# Side-chain replacements in a nanobody designed against a molybdopterin synthase subunit

The target is the molybdopterin synthase sulfur carrier subunit of *Orbilia oligospora*.

Target sequence: MASTFTVLYFASAHTYTGKSEDAVPGPMTVSKLFPYLEEKYPGFRKKVLGSCALSVNLDYVDLAEDSEREIQNGDEVGIIPPVSSG

Starting nanobody, numbered sequentially rather than by an antibody scheme: EVQLLESGGGLVQAGDSLRLSCAASGRTSHIFIVGWFRQAPGKEREFVAAILWFNGSTYYADSVKGRFTISRDNAKNTVYLQMNSLKPEDTAIYYCAAIGAGDSDVVDGEDDYNYWGQGTQVTVSS

In silico complex, binder last:
Amino acid sequence: MASTFTVLYFASAHTYTGKSEDAVPGPMTVSKLFPYLEEKYPGFRKKVLGSCALSVNLDYVDLAEDSEREIQNGDEVGIIPPVSSG
Amino acid sequence: EVQLLESGGGLVQAGDSLRLSCAASGRTSHIFIVGWFRQAPGKEREFVAAILWFNGSTYYADSVKGRFTISRDNAKNTVYLQMNSLKPEDTAIYYCAAIGAGDSDVVDGEDDYNYWGQGTQVTVSS
């Protein structure tokens, strides 16, 4: 089985990273993900992640209440910025 | 690698209801937004409704607001368009479309949608 989980980048997260996805070594708790991504993409927390929601296997995750939830290898994590309409 | 298949179109009379389905398959974890567009004969394709895949927030064109409802069944990877109080001007080919992973985020901008179904015909007679 995989030694990584997948992080999917939507909208402005895709724009900032230049990628649709990353393979991230896991397991890792939710509270550690954003610091990990900040180290990989300097400025990411301030520019993008601060306004994003997070999902694990299509379930929304509350960063304040679920910070110790463990993301398992093979999971898919969505970085979900706000949307626009015109 | 996302496929969309519409169903539920048909011929109905004004005032009737009809429910369209859009079944998503393939890499459905890559879906961000699902929308419905429609194209009447001789007209440009227009936005009808959209739903955000993850949180279920909904958006509607003014012409259908209050009559149409978009919803999602998470267990079936299917999006529905419930169309009530149908009018002859609702006659069109209805397309399911999706915005996937990428830098697109405009819910009513058809150029931002990168996956499209083949369409299903809805005909409303007076």
């Amino acid at each position: 089985m995989a030694s990584t989980f997948t992080v999917l980048y939507f909208a402005s997260a895709h724009t900032y990273t230049g990628k649709s996805e990353d393979a991230v070594p896991g397991p890792m708790t939710v509270s550690k993900l954003f610091p990990y991504l900040e180290e990989k993409y300097p400025g990411f927390r301030k520019k993008v992640l601060g306004s994003c929601a997070l999902s694990v296997n299509l379930d929304y995750v509350d960063l304040a209440e679920d910070s110790e939830r463990e993301i398992q290898n093979g999971d898919e994590v969505g970085i979900i910025p706000p949307v626009s309409s015109g | 690698e996302v496929q969309l298949l519409e169903s539920g179109g048909g011929l109905v009379q004004a005032g009737d209801s009809l429910r369209l389905s859009c079944a998503a398959s393939g890499r459905t974890s890559h879906i961000f937004i699902v929308g419905w567009f429609r194209q009447a004969p001789g007209k440009e394709r227009e936005f009808v409704a959209a739903i955000l895949w993850f949180n279920g927030s909904t958006y509607y064109a003014d012409s259908v607001k209050g009559r149409f409802t978009i919803s999602r069944d998470n267990a079936k990877n299917t999006v529905y368009l419930q169309m009530n109080s149908l009018k002859p001007e609702d006659t069109a080919i209805y397309y399911c479309a999706a915005i996937g992973a990428g830098d697109s985020d405009v819910v009513d901008g058809e150029d931002d949608y990168n996956y499209w179904g083949q369409g299903t015909q809805v005909t409303v007679s007076s």

All structures and binding outcomes described here are computational predictions, and none comes from an assay.

## Trial 1. W53R and V106Q

In the starting binder, Trp53 in CDR2 grazes target Leu58, and Val106 in CDR3 grazes target Ser84. With both replaced, predicted affinity declines, and the starting design remains the running best.

The variant cannot be placed reliably on the target, so no contacts are available to explain the decline or assign it to either replacement.

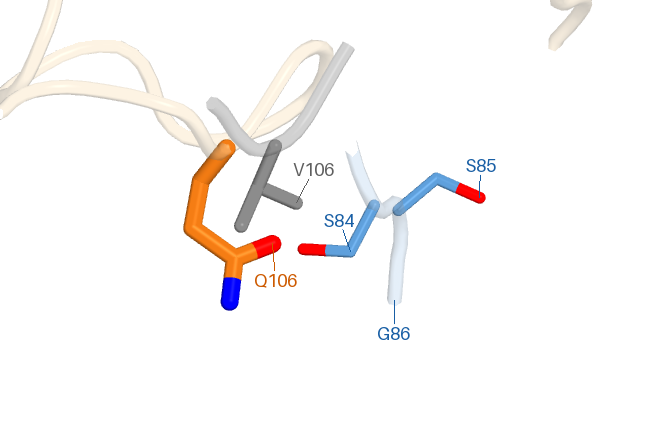
V106Q beside target Ser84, Ser85 and Gly86, with the old side chain gray, the new one orange and target residues blue. Here and below, any dashes link polar atoms that lie close in one sampled model; the text goes by what most predictions agree on, which may be fewer bonds.

## Trial 2. V106D

Binder Val106, in marginal contact with target Ser84, becomes a negatively charged aspartate. The variant is likely to bind about as well as the running best and is not retained.

Asp106 makes no persistent target contact, suggesting that this position is peripheral enough to tolerate a charge.

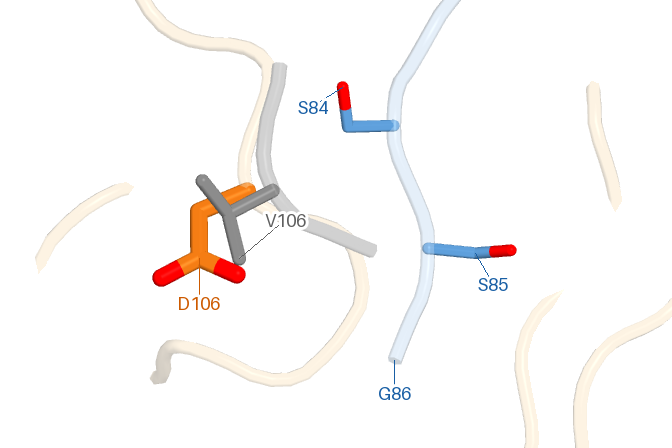
V106D beside target Ser84, Ser85 and Gly86.

## Trial 3. V106T

The same valine, at the edge of target Ser84, becomes threonine, which has a similar shape but carries a hydroxyl. The computed effect on binding is neutral, and the running best is unchanged.

Thr106 hydrogen-bonds to target Ser84, and the backbone of binder Asp105 gains a bond to that serine. These may merely substitute for bonds to water.

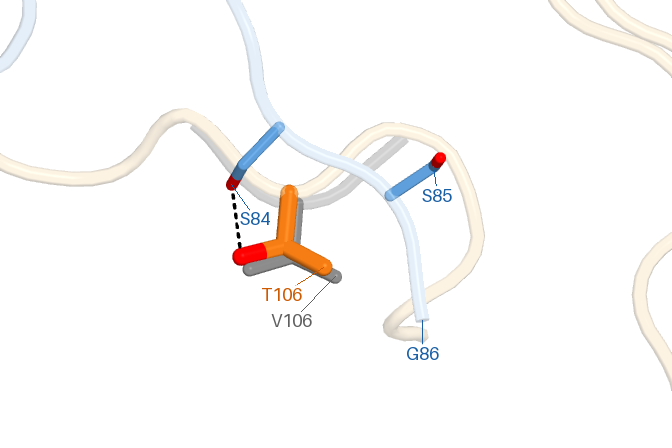
V106T with target Ser84, Ser85 and Gly86.

## Trial 4. V34M and A101L

Binder Val34 in CDR1 has no lasting target contact, while Ala101 in CDR3 rests against target Phe10. With both replacements in place, the binder is predicted to bind better, and this variant becomes the running best.

Leu101 reaches target Leu8 and Ser20 as well as Phe10, and binder Asp103 gains a hydrogen bond to the backbone of target Thr15. Met34 does not engage the target. Fuller coverage of a hydrophobic patch by leucine is a plausible cause, although neither replacement is tested alone.

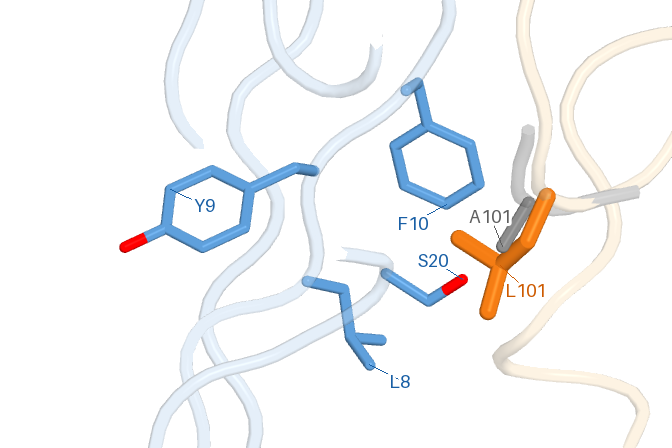
A101L with target Leu8, Tyr9, Phe10 and Ser20.

## Trial 5. S104L

Binder Ser104 in CDR3 only brushes target Ala11. If leucine is introduced here, binding is expected to weaken, so serine stays.

Leu104 lies against target Ala11 and Val83, and contacts appear elsewhere, including a salt bridge from binder Arg27 to target Glu76. However, binder Ile33 leaves target Val83, and binder Asp105 loses its contact with target Ala11 and its backbone pairing with target Ser84. The added bulk may displace neighbors that fit better.

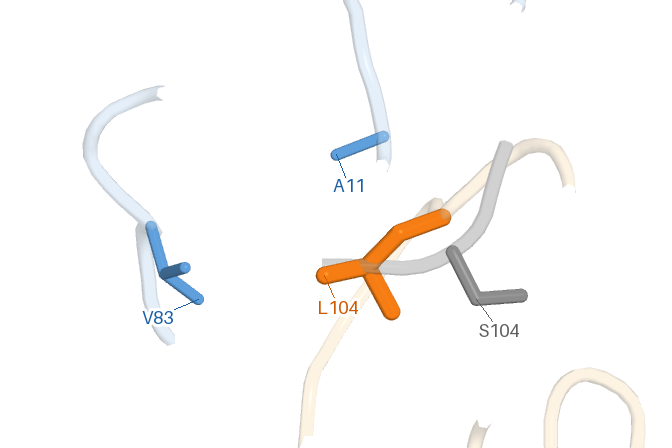
S104L with target Ala11 and Val83.

## Trial 6. D108R

Binder Asp108 in CDR3 sits against target Ser85 and hydrogen-bonds to the backbone of target Gly86. With arginine here, predicted affinity improves over the running best, and D108R is carried forward.

Arg108 stays against target Ser85 and pairs with it backbone to backbone, while binder Asp105 loses a hydrogen bond to target Ser84. The new pairing may help, and a positive charge may suit the nearby C-terminus of the target chain, although no salt bridge is seen there.

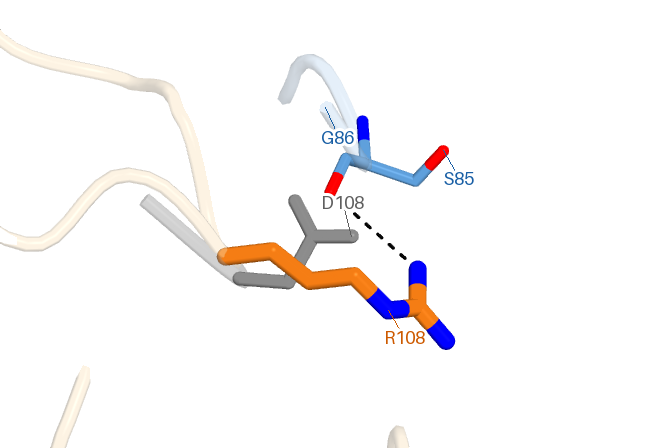
D108R beside target Ser85 and Gly86.

## Trial 7. L101V and D105T

Binder Leu101 covers target Leu8, Phe10 and Ser20. Asp105, also in CDR3, touches target Ala11 and pairs with the backbone of target Ser84. The variant is predicted to bind far less avidly than the running best and is discarded.

Val101 no longer reaches target Leu8, whereas Thr105 preserves the aspartate's contacts. Reduced hydrophobic coverage could explain the drop, but the change in charge and shape at position 105 may also contribute.

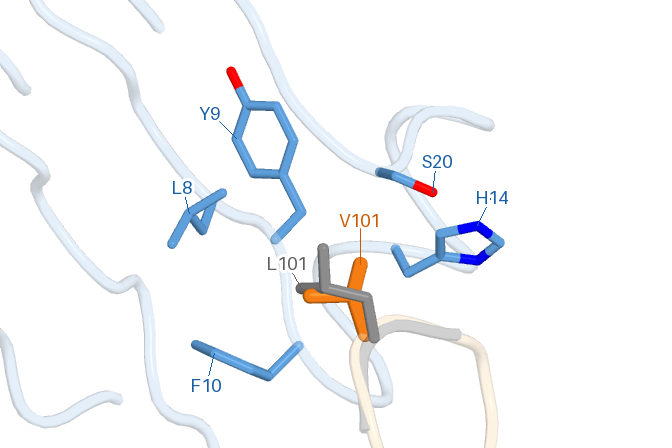
L101V with target Leu8, Tyr9, Phe10, His14 and Ser20.

## Trial 8. I33T and L101I

Binder Ile33 in CDR1 rests on target Val83, and binder Leu101 on target Leu8, Phe10 and Ser20. The modelled effect is unfavorable for binding, and neither replacement is kept.

Thr33 retains only slight contact with target Val83. Ile101 keeps the leucine's partners and adds target Tyr9, while binder Arg27 gains a salt bridge to target Glu21. Poorer burial of target Val83, or awkward β-branching at binder position 101, may outweigh these additions.

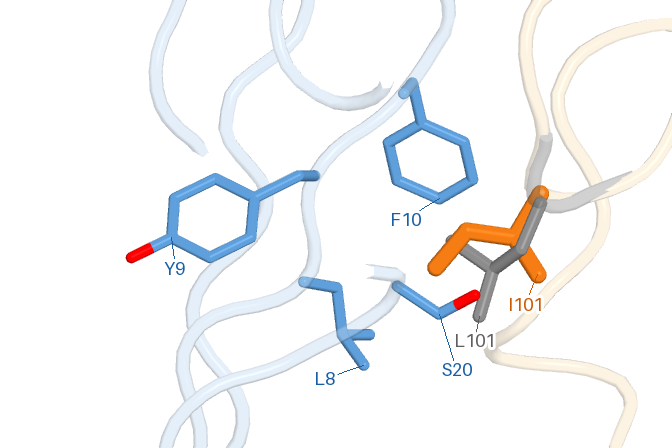
L101I with target Leu8, Tyr9, Phe10 and Ser20.

## Trial 9. F32W

Binder Phe32 in CDR1 nestles among target Phe10, Ala11 and Val83. With tryptophan in place, the binder is predicted to bind worse, so phenylalanine is retained.

Trp32 keeps those partners and adds target Ile80 and Pro81, but binder Asp103 no longer rests on target Thr15. The larger ring may shift the neighboring CDR3, so that wider local contact comes with a poorer overall fit.

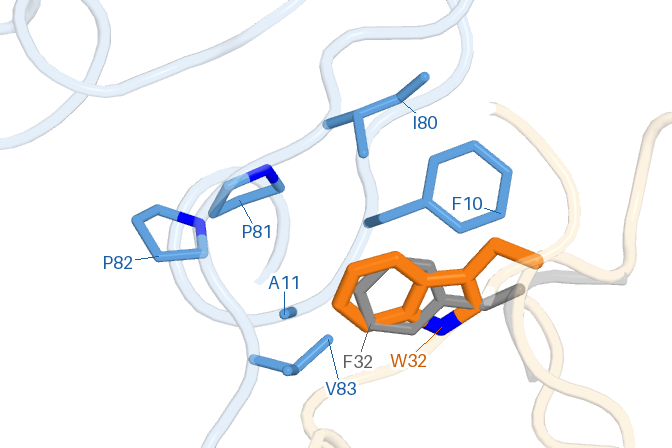
F32W among target Phe10, Ala11, Ile80, Pro81, Pro82 and Val83.

## Trial 10. I31T and R108H

Binder Ile31 in CDR1 grazes target Phe10, and binder Arg108 lies along target Ser85 with their backbones paired. If both replacements are introduced, binding is expected to weaken sharply, and the running best stands.

Thr31 still grazes target Phe10. His108 hydrogen-bonds to the backbone of target Ser85 but loses the backbone pairing and leans on target Gly86. Binder Tyr59 gains contact with target Val83. Either the altered hold on the target's tail or a less well supported CDR1 could be responsible.

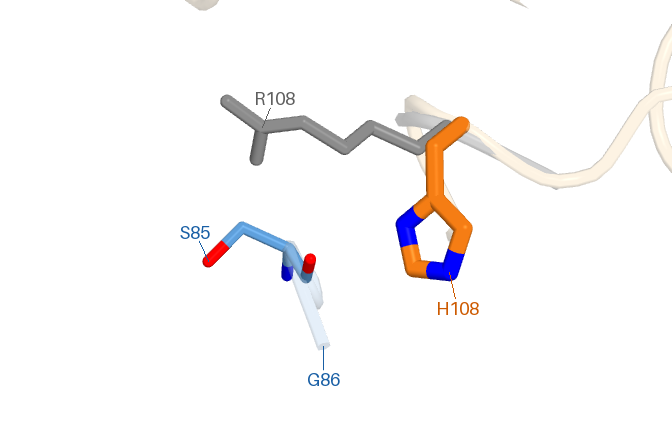
R108H beside target Ser85 and Gly86.

## Trial 11. V106T and E110L

In the binder's CDR3, Val106 lightly touches target Ser84 and Gly86, and Glu110 has no stable target contact. Predicted affinity improves, and the double variant becomes the running best.

Thr106 makes the same light contacts, Leu110 remains uninvolved with the target, and binder Asp105 loses contact with target Ala11. The contacts therefore do not explain the gain. The neutral result for V106T in trial 3 hints at a role for E110L, but it comes from a different background.

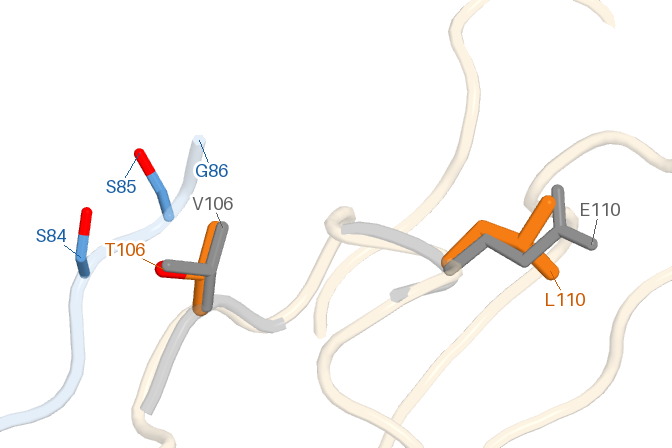
V106T and E110L with target Ser84, Ser85 and Gly86.

## Trial 12. I31R

Binder Ile31, in slight contact with target Phe10, becomes a long, positively charged arginine. The variant is predicted to bind far less avidly than the running best and is not retained.

No dependable bound arrangement emerges. Since isoleucine offers little direct contact, it may instead support the conformation of CDR1, which presents the adjacent Phe32 and Ile33 to the target.

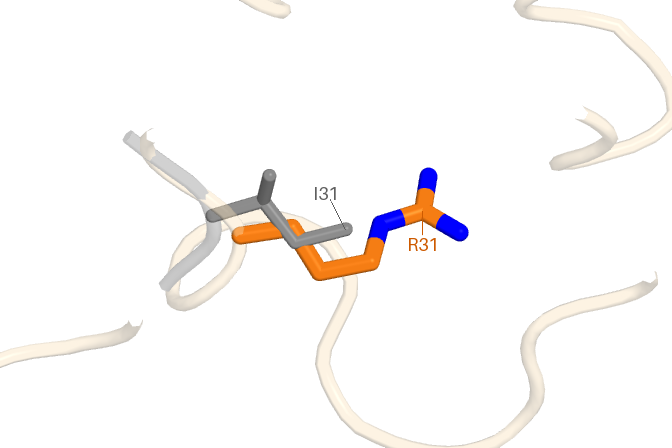
I31R, with no target residue close enough to be drawn.

## Trial 13. I31L and Y59H

Binder Ile31 brushes target Phe10, while Tyr59 in CDR2 lies against target Val83 and Ser85. The computed effect is unfavorable for binding, leaving the running best unchanged.

Leu31 keeps the faint contact, but His59 disengages from the target, and binder Arg108 loses a hydrogen bond to the backbone of target Ser85. The smaller, more polar ring probably supports the target's tail less well, though a cost from I31L cannot be excluded.

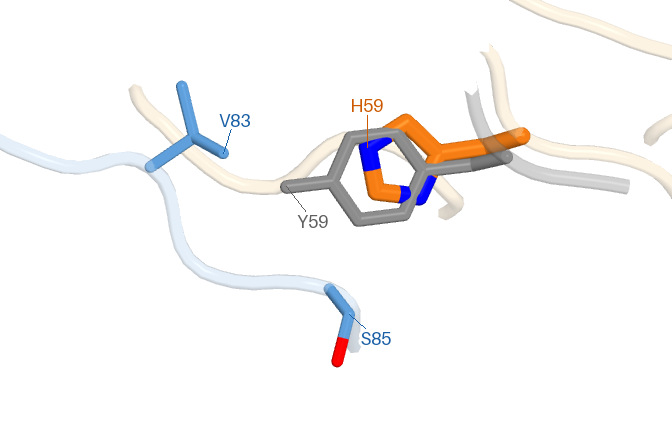
Y59H with target Val83 and Ser85.

## Trial 14. I31R and T106V

Binder Ile31 lightly touches target Phe10, as binder Thr106 does target Ser84 and Gly86. With arginine at 31 and valine restored at 106, the binder is expected to bind much worse, and both replacements are dropped.

Arg31 has no lasting target contact, and Val106 remains marginal. Binder Phe54 gains contact with target Tyr60, but binder His30 leaves target Leu8, and binder Arg108 loses a hydrogen bond to the backbone of target Ser85. Given trial 12, I31R is probably sufficient to explain the decline.

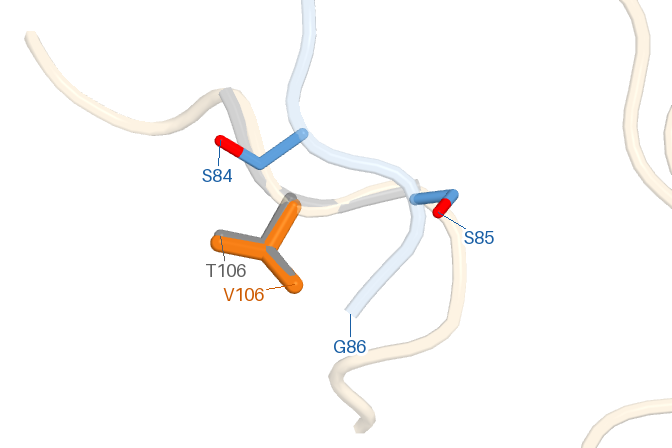
T106V with target Ser84, Ser85 and Gly86.

## Trial 15. Y59N and R108Q

Binder Tyr59 covers target Val83 and Ser85, while binder Arg108 lies against that serine and hydrogen-bonds to its backbone. If both are replaced, binding is predicted to weaken greatly, so the running best stands.

Asn59 only grazes target Ser85, and Gln108 keeps just the backbone pairing. Binder Asp103 also loses its bond to the backbone of target Thr15. Both shorter side chains appear to withdraw support from the same stretch of the target's tail.

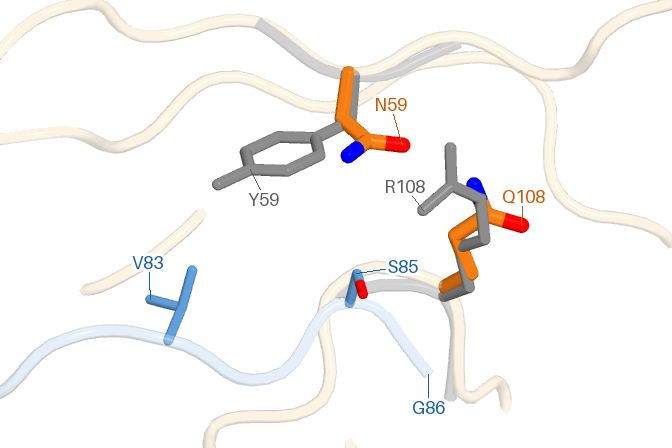
R108Q and Y59N with target Val83, Ser85 and Gly86.

## Trial 16. R27H and D103R

Binder Arg27 in CDR1 forms a salt bridge with target Glu76. Asp103 in CDR3 hydrogen-bonds to target His14 and Thr15 and rests against the latter. Predicted affinity declines steeply from the running best, and the variant is discarded.

Its position on the target is too uncertain to assign contacts. Histidine would probably weaken the salt bridge, and arginine cannot accept hydrogen bonds as aspartate does, but the two effects are not separated.

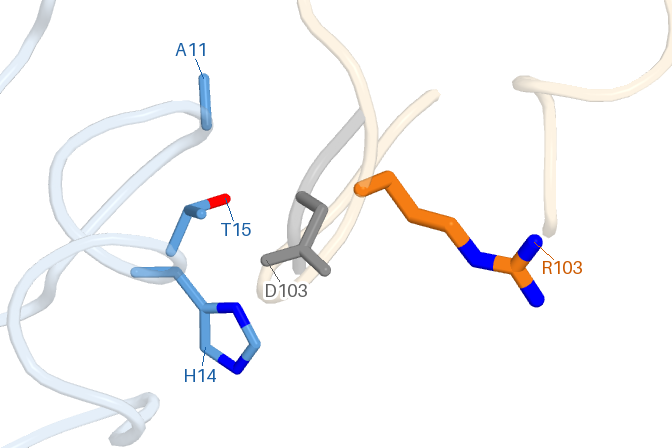
D103R with target Ala11, His14 and Thr15.

## Trial 17. L101Y

Binder Leu101, which now contacts target Leu8 and Phe10, becomes tyrosine. The variant is expected to bind far less avidly than the running best, and leucine is kept.

The complex cannot be modelled with confidence. A rigid ring tipped with a hydroxyl may be too large or too polar for the site that leucine occupies.

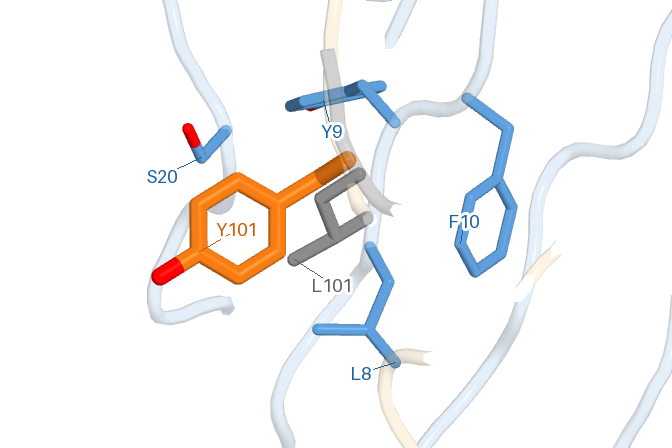
L101Y with target Leu8, Tyr9, Phe10 and Ser20.

## Trial 18. Y59G

This replacement removes the side chain of binder Tyr59, which lies across target Val83 and Ser85. The computed effect is strongly unfavorable for binding, and tyrosine stays.

Gly59 scarcely reaches target Ser85. Binder Val107 loses its contact with target Val83 and its backbone pairing with target Ser84, and binder Asp103 loses its bond to the backbone of target Thr15. The ring thus appears to help hold the target's tail against CDR3, consistent with trials 13 and 15.

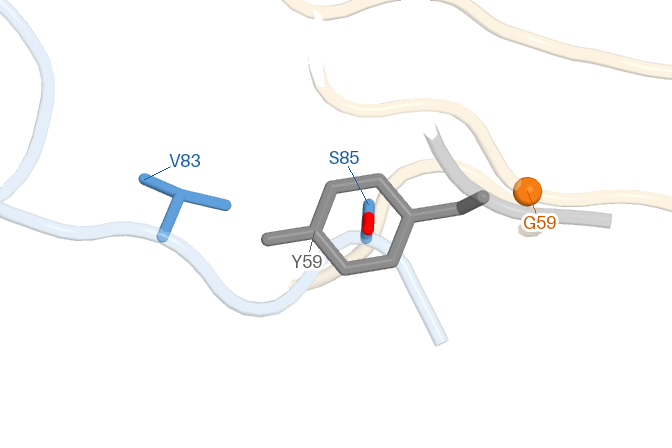
Y59G with target Val83 and Ser85.

## Final design and target preferences

The best design overall comes from trial 11 and carries V34M, A101L, V106T, D108R and E110L. It is predicted to bind far better than the starting nanobody, with moderate confidence in the modelled interface.

Final sequence: EVQLLESGGGLVQAGDSLRLSCAASGRTSHIFIMGWFRQAPGKEREFVAAILWFNGSTYYADSVKGRFTISRDNAKNTVYLQMNSLKPEDTAIYYCAAIGLGDSDTVRGLDDYNYWGQGTQVTVSS

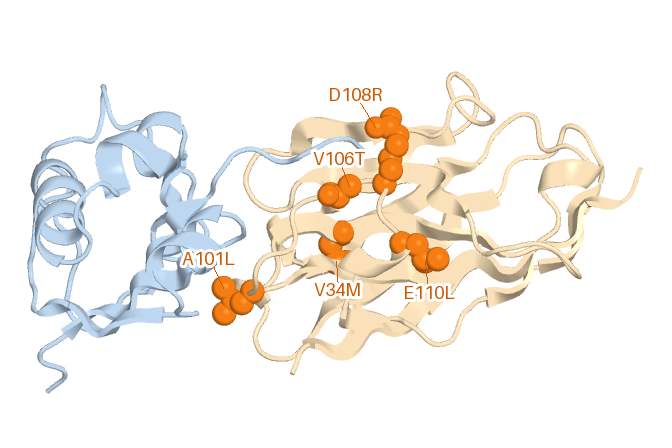
The whole final complex, with the target pale blue, the binder pale orange and side chains that differ from the start as orange spheres.

The predictions favor closely fitted hydrophobic coverage of target Leu8, Phe10, Ile80 and Val83. On the binder, this means leucine at 101, phenylalanine rather than tryptophan at 32, a large aromatic side chain at 59 and probably a nonpolar one at 33. Binder His30, Leu52 and Phe54 also cover this surface but are not varied.

Polar contacts surround this core. The backbones of binder residues 105, 107 and 108 pair with target Ser84 and Ser85, with arginine the favored residue among those tried at 108, and binder Gly102 pairs with target Ala11. Binder Asp103 engages the target helix at His14 and Thr15, while binder Arg27 and Ser29 meet target Glu76. Binder position 106 tolerates valine, threonine or aspartate.

The predictions argue against arginine at binder position 31, added bulk at 32 or 104, tyrosine at 101 and removal of the ring at 59. Extra contacts appear to offer little when they disturb the way the loops already fit the target.